# A Helical Minibinder Against a DUF3168 Protein

The target is a DUF3168 domain-containing protein from Rhodobacterales, possibly a single domain of it.

Target sequence: MEEQLRALLLNDGGISSHVANRVNFGTHPQGQPFPAVVLTTISDSEGYTLQGPNGVSEARVQVDCYADSYGAAKLLSRAVRSLLSGYQNGAFQGVFLAGSRDSREGGSNDAERPYRTSMDFMVQFTNT

Starting binder, 86 residues: SLKREIRRAYRRLMRLVRRVKNDPYVPRLQKRMLLSWAEILKGQVRAAMRDPVVSREEARIVLSNANMLSRLAERYLREAEARRRQ

In silico complex, binder last:
């Protein structure tokens, strides 16, 4: 699921025009610029992130859209939302936007304090 | 209107959700997943109906989710019918 989700984002022109290849799970690599997307699988239970009947699994994925301005973070988040909200294709049985929120990182200087728009997506995925 | 479109999509979804819930050939995990997502959508629909005017962006999100869930429910029912015939 994670590899396919990252690839889906990278193959979208609306997203890659903002972030190029800067879509990563876990963290934004040190020294790379913004805008960027960070994905975190929040997975609430083994039974819901594991294959159920017919090989379908469910996961919760947090998508963080970082940028150097509030407006740029919102534009990136809108591109992600346009692709993912209601997405249903191939192994992705369904992608559902559950919520979103805005914040700013609490670093010591502007370079360490990007703006962030976070979205929670519920993802149903089949391995076959 | 956008509110009318949302109500129509939501009512269609809820009819499908009821059919899935009551179908003995739909696996319990699929029922649980669909019902859980439908509850979140219900909250989104309620929020949209409270606004005096629903924005196009808000409506797009709610309609997109409702239509995706309806397609998922329809798939579950088709798979359940196939299992019943086996």

The site combines strands, a helix and loops. The target's strands present hydrophobic F96, A98 and M122 along with polar E58 and Q124. Its helix carries R78 and R81, and the following loop runs from S85 to Q88. The starting binder meets this surface with M33, W37, I40, L41 and Q44 from its second helix, and with residues from E57 to Y76 in its third.

Every structure and outcome here reflects a computed view of the interface, not a laboratory measurement. Mutations are always in the binder, and each round builds on the running best, initially the starting design.

## Round 1: E57->D and N65->I

Computed binding for E57->D with N65->I is far weaker, and no reliable pose emerges. Binder E57 forms salt bridges with target R78 and R81, while binder N65 hydrogen-bonds to target S85 and the L97 backbone and rests against F96. Aspartate keeps the charge but shortens its reach, and isoleucine has no hydrogen-bonding side chain. Either could be responsible, and neither is kept.

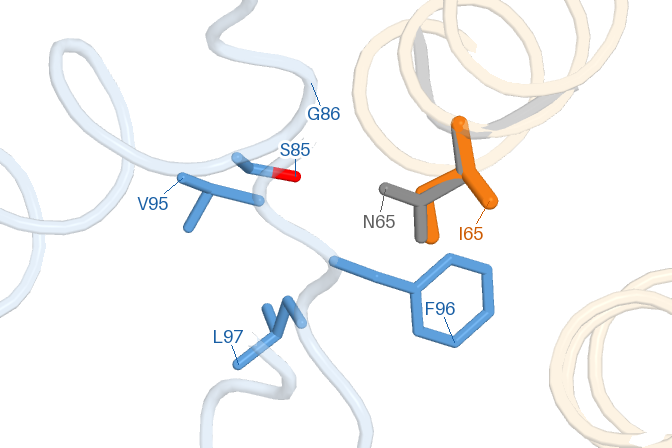
N65->I laid onto the earlier pose near target S85, F96 and L97, with the old side chain gray, the new one orange and target residues blue. The close-ups each come from a single predicted structure, whose polar contacts are dashed; the text follows the consensus of the predictions, so the two can differ.

## Round 2: L29->E and E79->K

With L29->E and E79->K, predicted affinity is similar to that of the running best. Binder L29, in the second helix, has no lasting target contact, and its replacement lies against target P53. Position 79, in the third helix, stays clear of the target with either charge. Both positions appear peripheral, and the starting design stands.

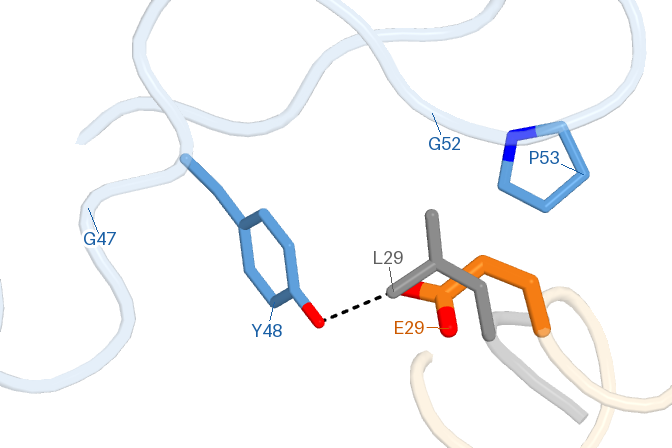
L29->E beside target Y48, G52 and P53.

## Round 3: I40->E and N65->D

The I40->E, N65->D variant is expected to bind far less tightly, and it cannot be placed with confidence. Binder I40 covers target F96 and A98, a nonpolar patch that offers glutamate little. At binder position 65, aspartate keeps asparagine's shape but loses its hydrogen-bond donor. The cost of burying unpaired charges is a plausible explanation, and both mutations are dropped.

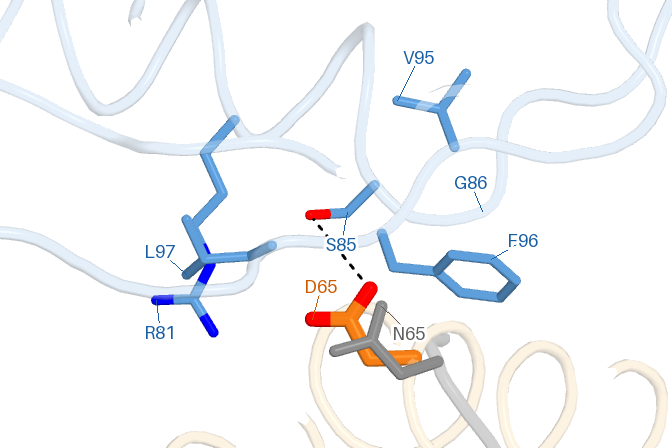
N65->D with target S85, F96 and L97.

## Round 4: S36->K and I40->Y

For S36->K with I40->Y, the computation gives tighter binding. Binder S36 makes no consistent contact, whereas the longer, positive lysine forms a salt bridge with target E58. One turn along the second helix, tyrosine keeps isoleucine's contact with target F96 and trades A98 for M122. An ion pair and a broader hydrophobic face could both contribute, and the variant becomes the running best.

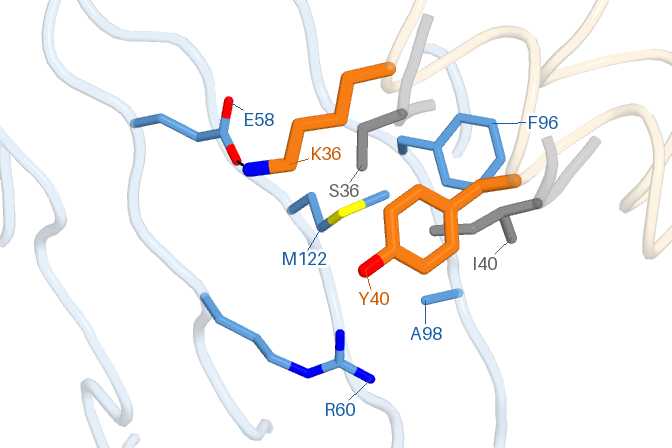
I40->Y and S36->K with target E58, F96, A98 and M122.

## Round 5: L29->A and Y40->I

Predicted affinity falls below the running best with L29->A and Y40->I. Binder L29 touches target L50 in the current design, and alanine loses that contact. Isoleucine at 40 returns to target F96 and A98 but gives up M122, and binder Q44 slips off F96. This suggests that the ring is useful, although the change at 29 clouds the comparison. L29 and Y40 stay.

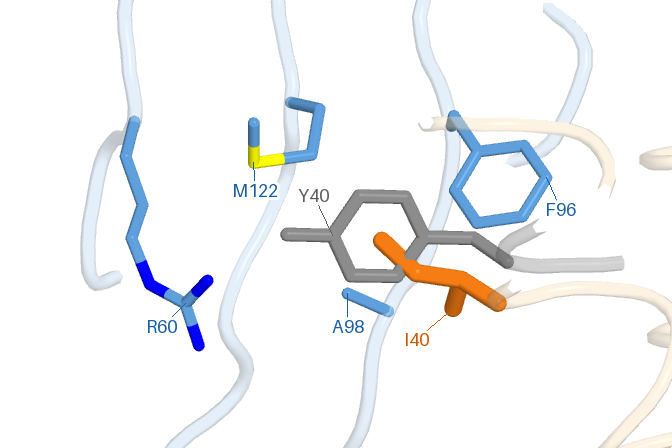
Y40->I with target F96, A98 and M122.

## Round 6: E57->Q and N65->Y

The E57->Q, N65->Y variant is predicted to bind much less tightly than the running best, with no dependable pose. Glutamine resembles binder E57 in size but lacks the charge that pairs with target R78 and R81. Tyrosine puts a bulky ring where binder N65 meets target F96 and the L97 backbone. Lost attraction, crowding or both may be at work, and the pair is discarded.

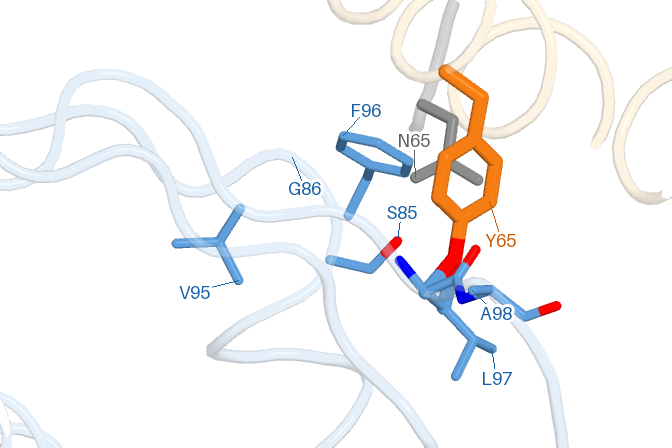
N65->Y with target S85, F96, L97 and A98.

## Round 7: M33->L, L41->I and I61->H

Computed binding weakens sharply for M33->L, L41->I and I61->H, leaving the pose uncertain. In the running best, binder M33 lies on target V56 and Q124, L41 on target F96, and I61 on target R81 and L97. The first two mutations keep hydrophobic character but alter branching, while histidine brings a polar ring next to an arginine. Their effects cannot be separated, and none is kept.

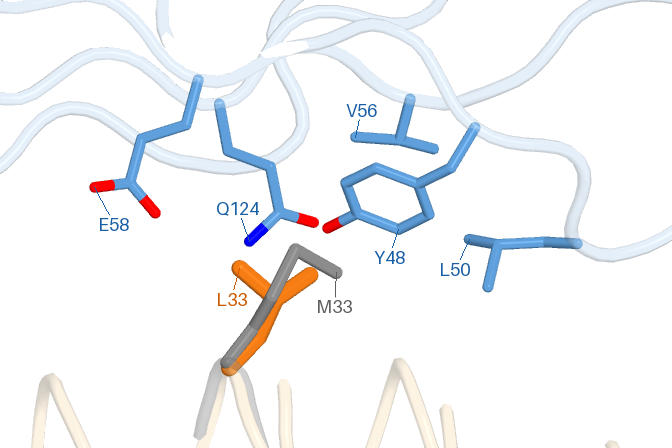
M33->L laid onto the earlier pose near target V56, E58 and Q124.

## Round 8: E57->Y, R71->S and L72->F

With E57->Y, R71->S and L72->F, predicted affinity is far lower, and no convincing complex forms. Tyrosine cannot replace the salt bridges from binder E57 to target R78 and R81. Serine is probably too short for the hydrogen bonds that binder R71 makes to target Q88 and the G86 backbone. Phenylalanine adds bulk where binder L72 only grazes target Q88, Q93 and Q124. The running best is unchanged.

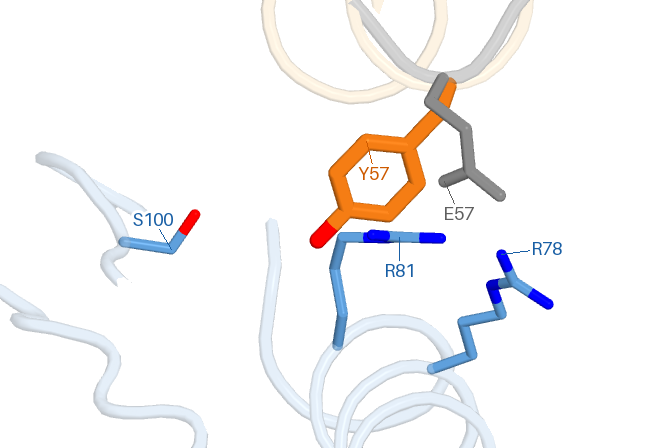
E57->Y laid onto the earlier pose near target R78, R81 and S100.

## Round 9: K36->S, L41->Q and S64->D

The K36->S, L41->Q, S64->D variant is expected to bind less tightly. Serine at 36 gives up the salt bridge to target E58. Glutamine at 41 still touches target F96, though with a more polar surface than leucine. Aspartate at 64 loses serine's hydrogen bond to target S85 and only brushes S85 and G86, while binder M68 loses target Q88. These losses may add up, and the variant is set aside.

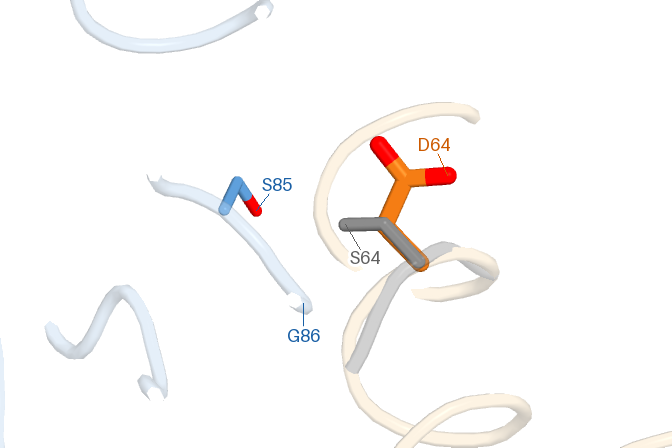
S64->D beside target S85 and G86.

## Round 10: Q44->K, I61->L and N65->M

For Q44->K, I61->L and N65->M, computed binding is much weaker and the placement unreliable. Binder Q44 and N65, from different helices, both touch target F96 and hydrogen-bond to the L97 backbone. Lysine and methionine remove both amides, which likely suit the exposed backbone of a strand. Leucine also reshapes the residue lying on target R81 and L97. None is carried forward.

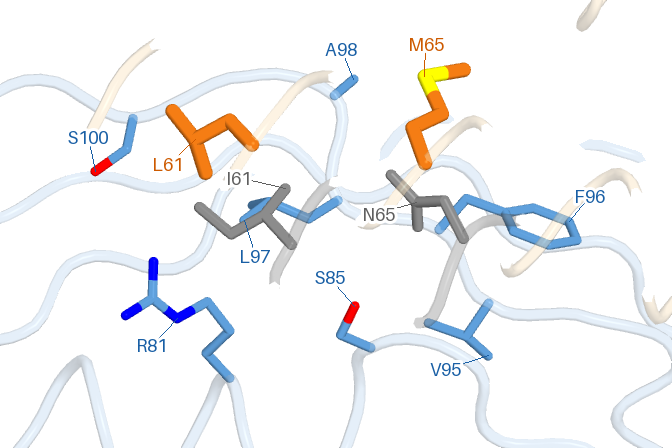
N65->M and I61->L with target R81, S85, F96 and L97.

## Round 11: Y40->T and L69->A

Predicted affinity drops steeply with Y40->T and L69->A, and no trustworthy pose remains. Binder Y40 covers target F96 and M122, and binder L69 meets F96 from the third helix. Shrinking both probably leaves that ring poorly enclosed, and may also loosen the packing between the binder's helices. The larger residues stay.

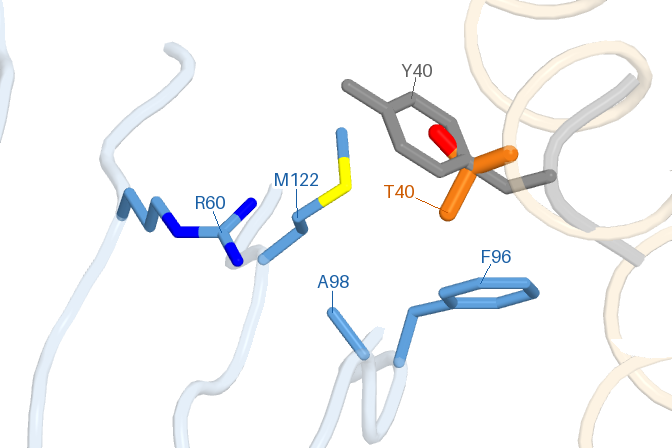
Y40->T with target F96, A98 and M122.

## Round 12: Q44->I and M68->Y

The Q44->I, M68->Y variant is predicted to bind far less tightly, without a well-defined pose. Isoleucine cannot make the hydrogen bond from binder Q44 to the target L97 backbone. Binder M68 lies across target G86, Q88, G94 and F96. Glycines let a partner come close to the main chain, where a rigid ring may fit less well than flexible methionine. Both mutations are dropped.

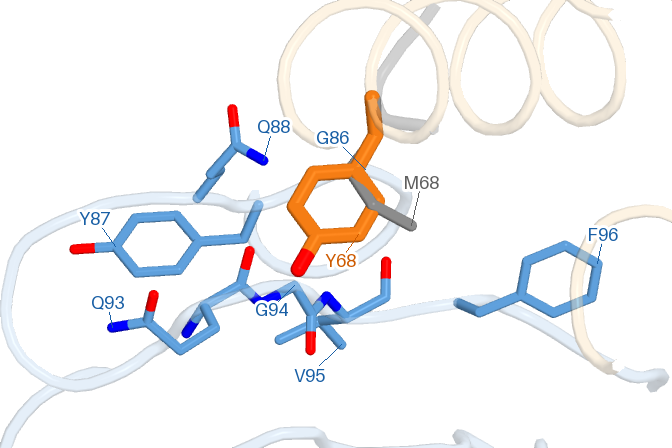
M68->Y laid onto the earlier pose near target G86, Q88, G94 and F96.

## Round 13: S64->N and M68->Q

Computed binding is far weaker for S64->N with M68->Q, and the pose is again unresolved. Asparagine enlarges the small binder residue that hydrogen-bonds to target S85. Glutamine has roughly methionine's length but presents a polar amide to target G86, G94 and F96. A suitable length alone may not be enough at 68, though the change at 64 could also be responsible. Neither is kept.

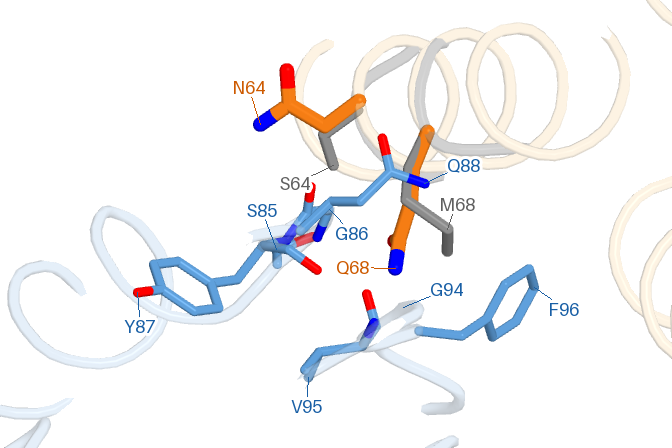
M68->Q and S64->N laid onto the earlier pose near target S85, G86, G94 and F96.

## Round 14: M68->L and L72->M

With M68->L and L72->M, predicted affinity is higher than that of the running best. Leucine at 68 keeps target G86, G94 and F96, releases Q88 and gains V95. Methionine at 72 skims target Q88, Q93 and Q124 as leucine does, and now G94 too. Both positions stay nonpolar, so a better fit is plausible, but the contacts do not show which mutation supplies it. This becomes the running best.

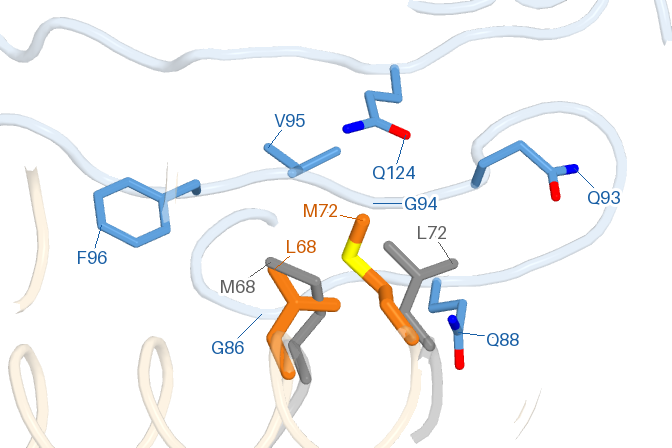
M68->L and L72->M with target G86, Q88, G94, V95 and F96.

## Round 15: W37->A and L68->F

The W37->A, L68->F variant is expected to bind much less tightly, and no credible pose is found. Binder W37 hydrogen-bonds to target E58 and spreads over G94, F96, M122, V123 and Q124. Alanine can replace neither the indole's donor nor its broad surface. Phenylalanine meanwhile puts a ring where binder L68 approaches the target glycines. The lost tryptophan is a likely cause, though not an isolated one, and both are discarded.

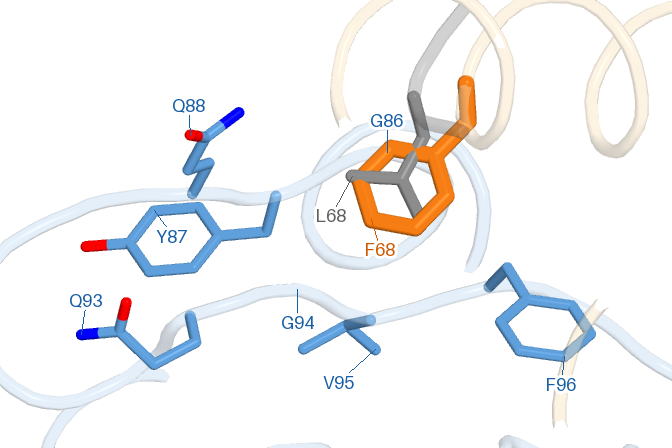
L68->F with target G86, G94, V95 and F96.

## Round 16: L68->K and M72->L

For L68->K with M72->L, computed binding is far weaker and the complex poorly defined. Lysine brings a charge to the uncharged patch of target G86, G94, V95 and F96. Leucine at binder position 72 is compatible with a bound pose in earlier designs, so the lysine is the likelier cause. The running best stands.

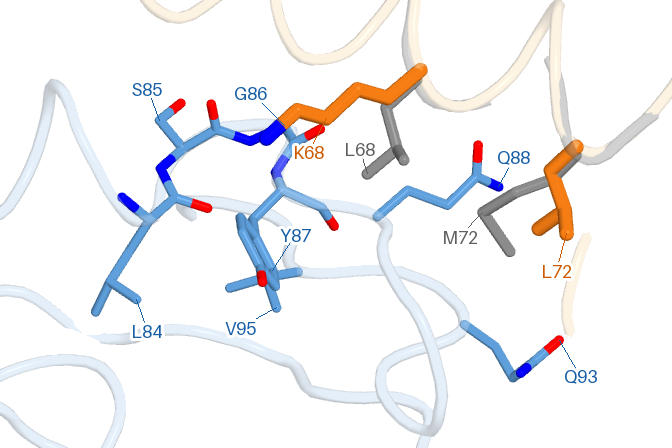
L68->K and M72->L laid onto the earlier pose near target G86, Q88, Q93 and V95.

## Round 17: I61->V, N65->Q and L68->M

Predicted affinity rises above the running best with I61->V, N65->Q and L68->M. Valine at 61 stays on target R81 but releases L97. Glutamine at 65 keeps asparagine's F96 contact and L97 backbone hydrogen bond, adds a hydrogen bond to target S85, and lies against S85 and L97. The smaller valine may make room for this longer amide. Methionine at 68 regains target Q88 while retaining V95.

Elsewhere, binder W37 gains target V95 and binder Y40 gains target A98, and binder R60 is no longer close to the like-charged target R81. Binder M33 loses target V56, and binder Q44 loses a hydrogen bond to the target A98 backbone. The three mutations are carried forward together.

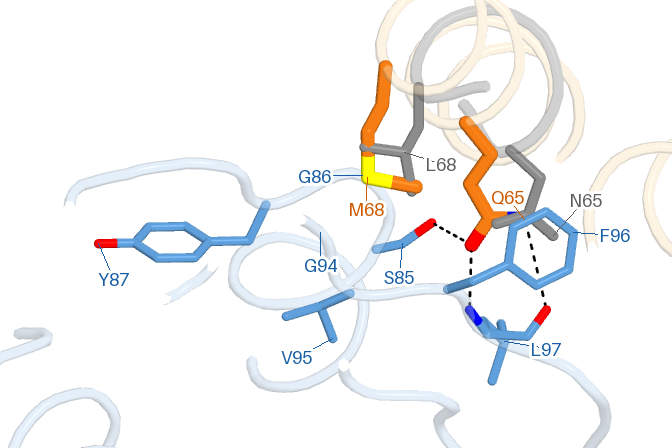
L68->M and N65->Q with target S85, G86, V95, F96 and L97.

## Round 18: Y40->R and V61->L

The Y40->R, V61->L variant is predicted to bind less tightly. Arginine at 40 still touches target F96, but loses A98 and M122 and sits near the positive target R60. Leucine at 61 adds target L97 to its R81 contact, and binder K36 gains a salt bridge to target E46. Repulsion and lost packing at 40 probably outweigh these gains, and the variant is not kept.

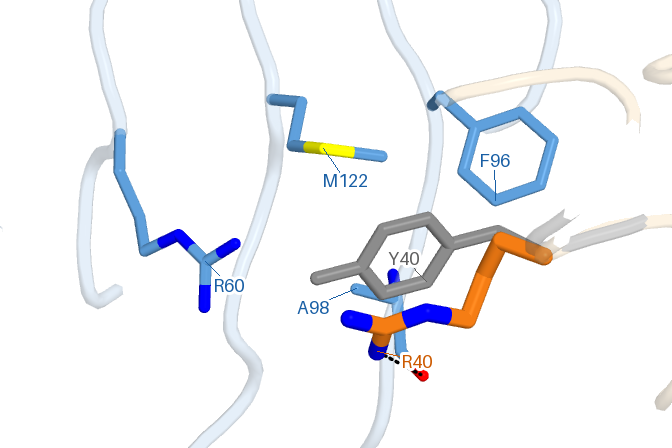
Y40->R with target R60, F96, A98 and M122.

## Round 19: S64->Q, R75->T and Y76->F

Computed binding is weaker for S64->Q, R75->T and Y76->F. Glutamine at 64 loses serine's hydrogen bond to the target S85 backbone and only skims S85 and G86. Threonine at 75 loses arginine's hydrogen bond to target Q93, and phenylalanine at 76 gives up tyrosine's faint contact with target Q124. Binder W37 also loses target V95, and binder E57 its salt bridge to target R81. These outer polar contacts appear to matter collectively, and the mutations are dropped.

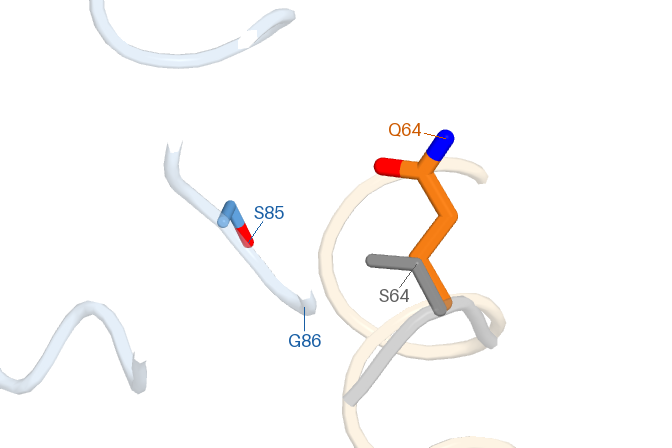
S64->Q beside target S85 and G86.

## The resulting design

The best design overall comes from round 17. It differs from the start by S36->K, I40->Y, I61->V, N65->Q and L72->M, with methionine restored at 68. Its modelled interface is confident, and it is predicted to bind far more tightly than the starting design.

Final sequence: SLKREIRRAYRRLMRLVRRVKNDPYVPRLQKRMLLKWAEYLKGQVRAAMRDPVVSREEARVVLSQANMLSRMAERYLREAEARRRQ

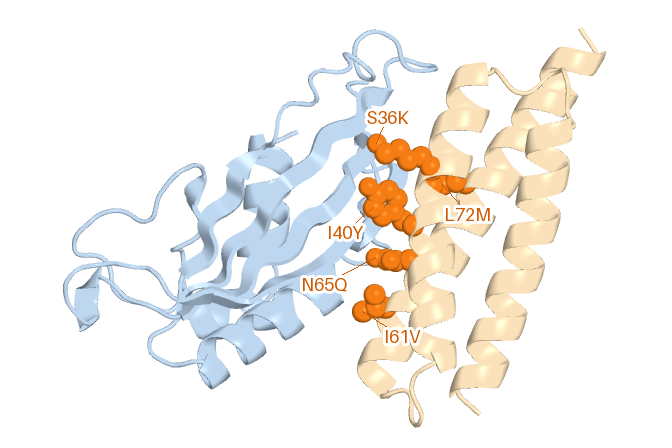
The whole final complex, with the target pale blue, the binder pale orange and side chains that differ from the start as orange spheres.

## What this target wants from a binder

The predictions favor a hydrophobic enclosure around target F96, built from binder W37, Y40, L41 and M68. Tryptophan at 37 also hydrogen-bonds to target E58, and tyrosine at 40 extends the cover to target M122. Position 68 suits methionine or leucine, which are nonpolar without the bulk of a ring.

Around this core, the predictions favor amides at binder positions 44 and 65 to engage the target L97 backbone, with glutamine at 65 accompanied by valine at 61. A small serine at 64 suits target S85. Complementary charges flank the core, with binder K36 at target E58 and binder E57 at target R81, while binder R71 and R75 reach target Q88 and Q93.

Predicted binding suffers in variants that shrink the residues around target F96, remove either amide, replace binder E57, put a charge at 40, or put an aromatic or polar side chain at 68. Because these mutations all come in combinations, the overall pattern is better supported than the role of any single substitution.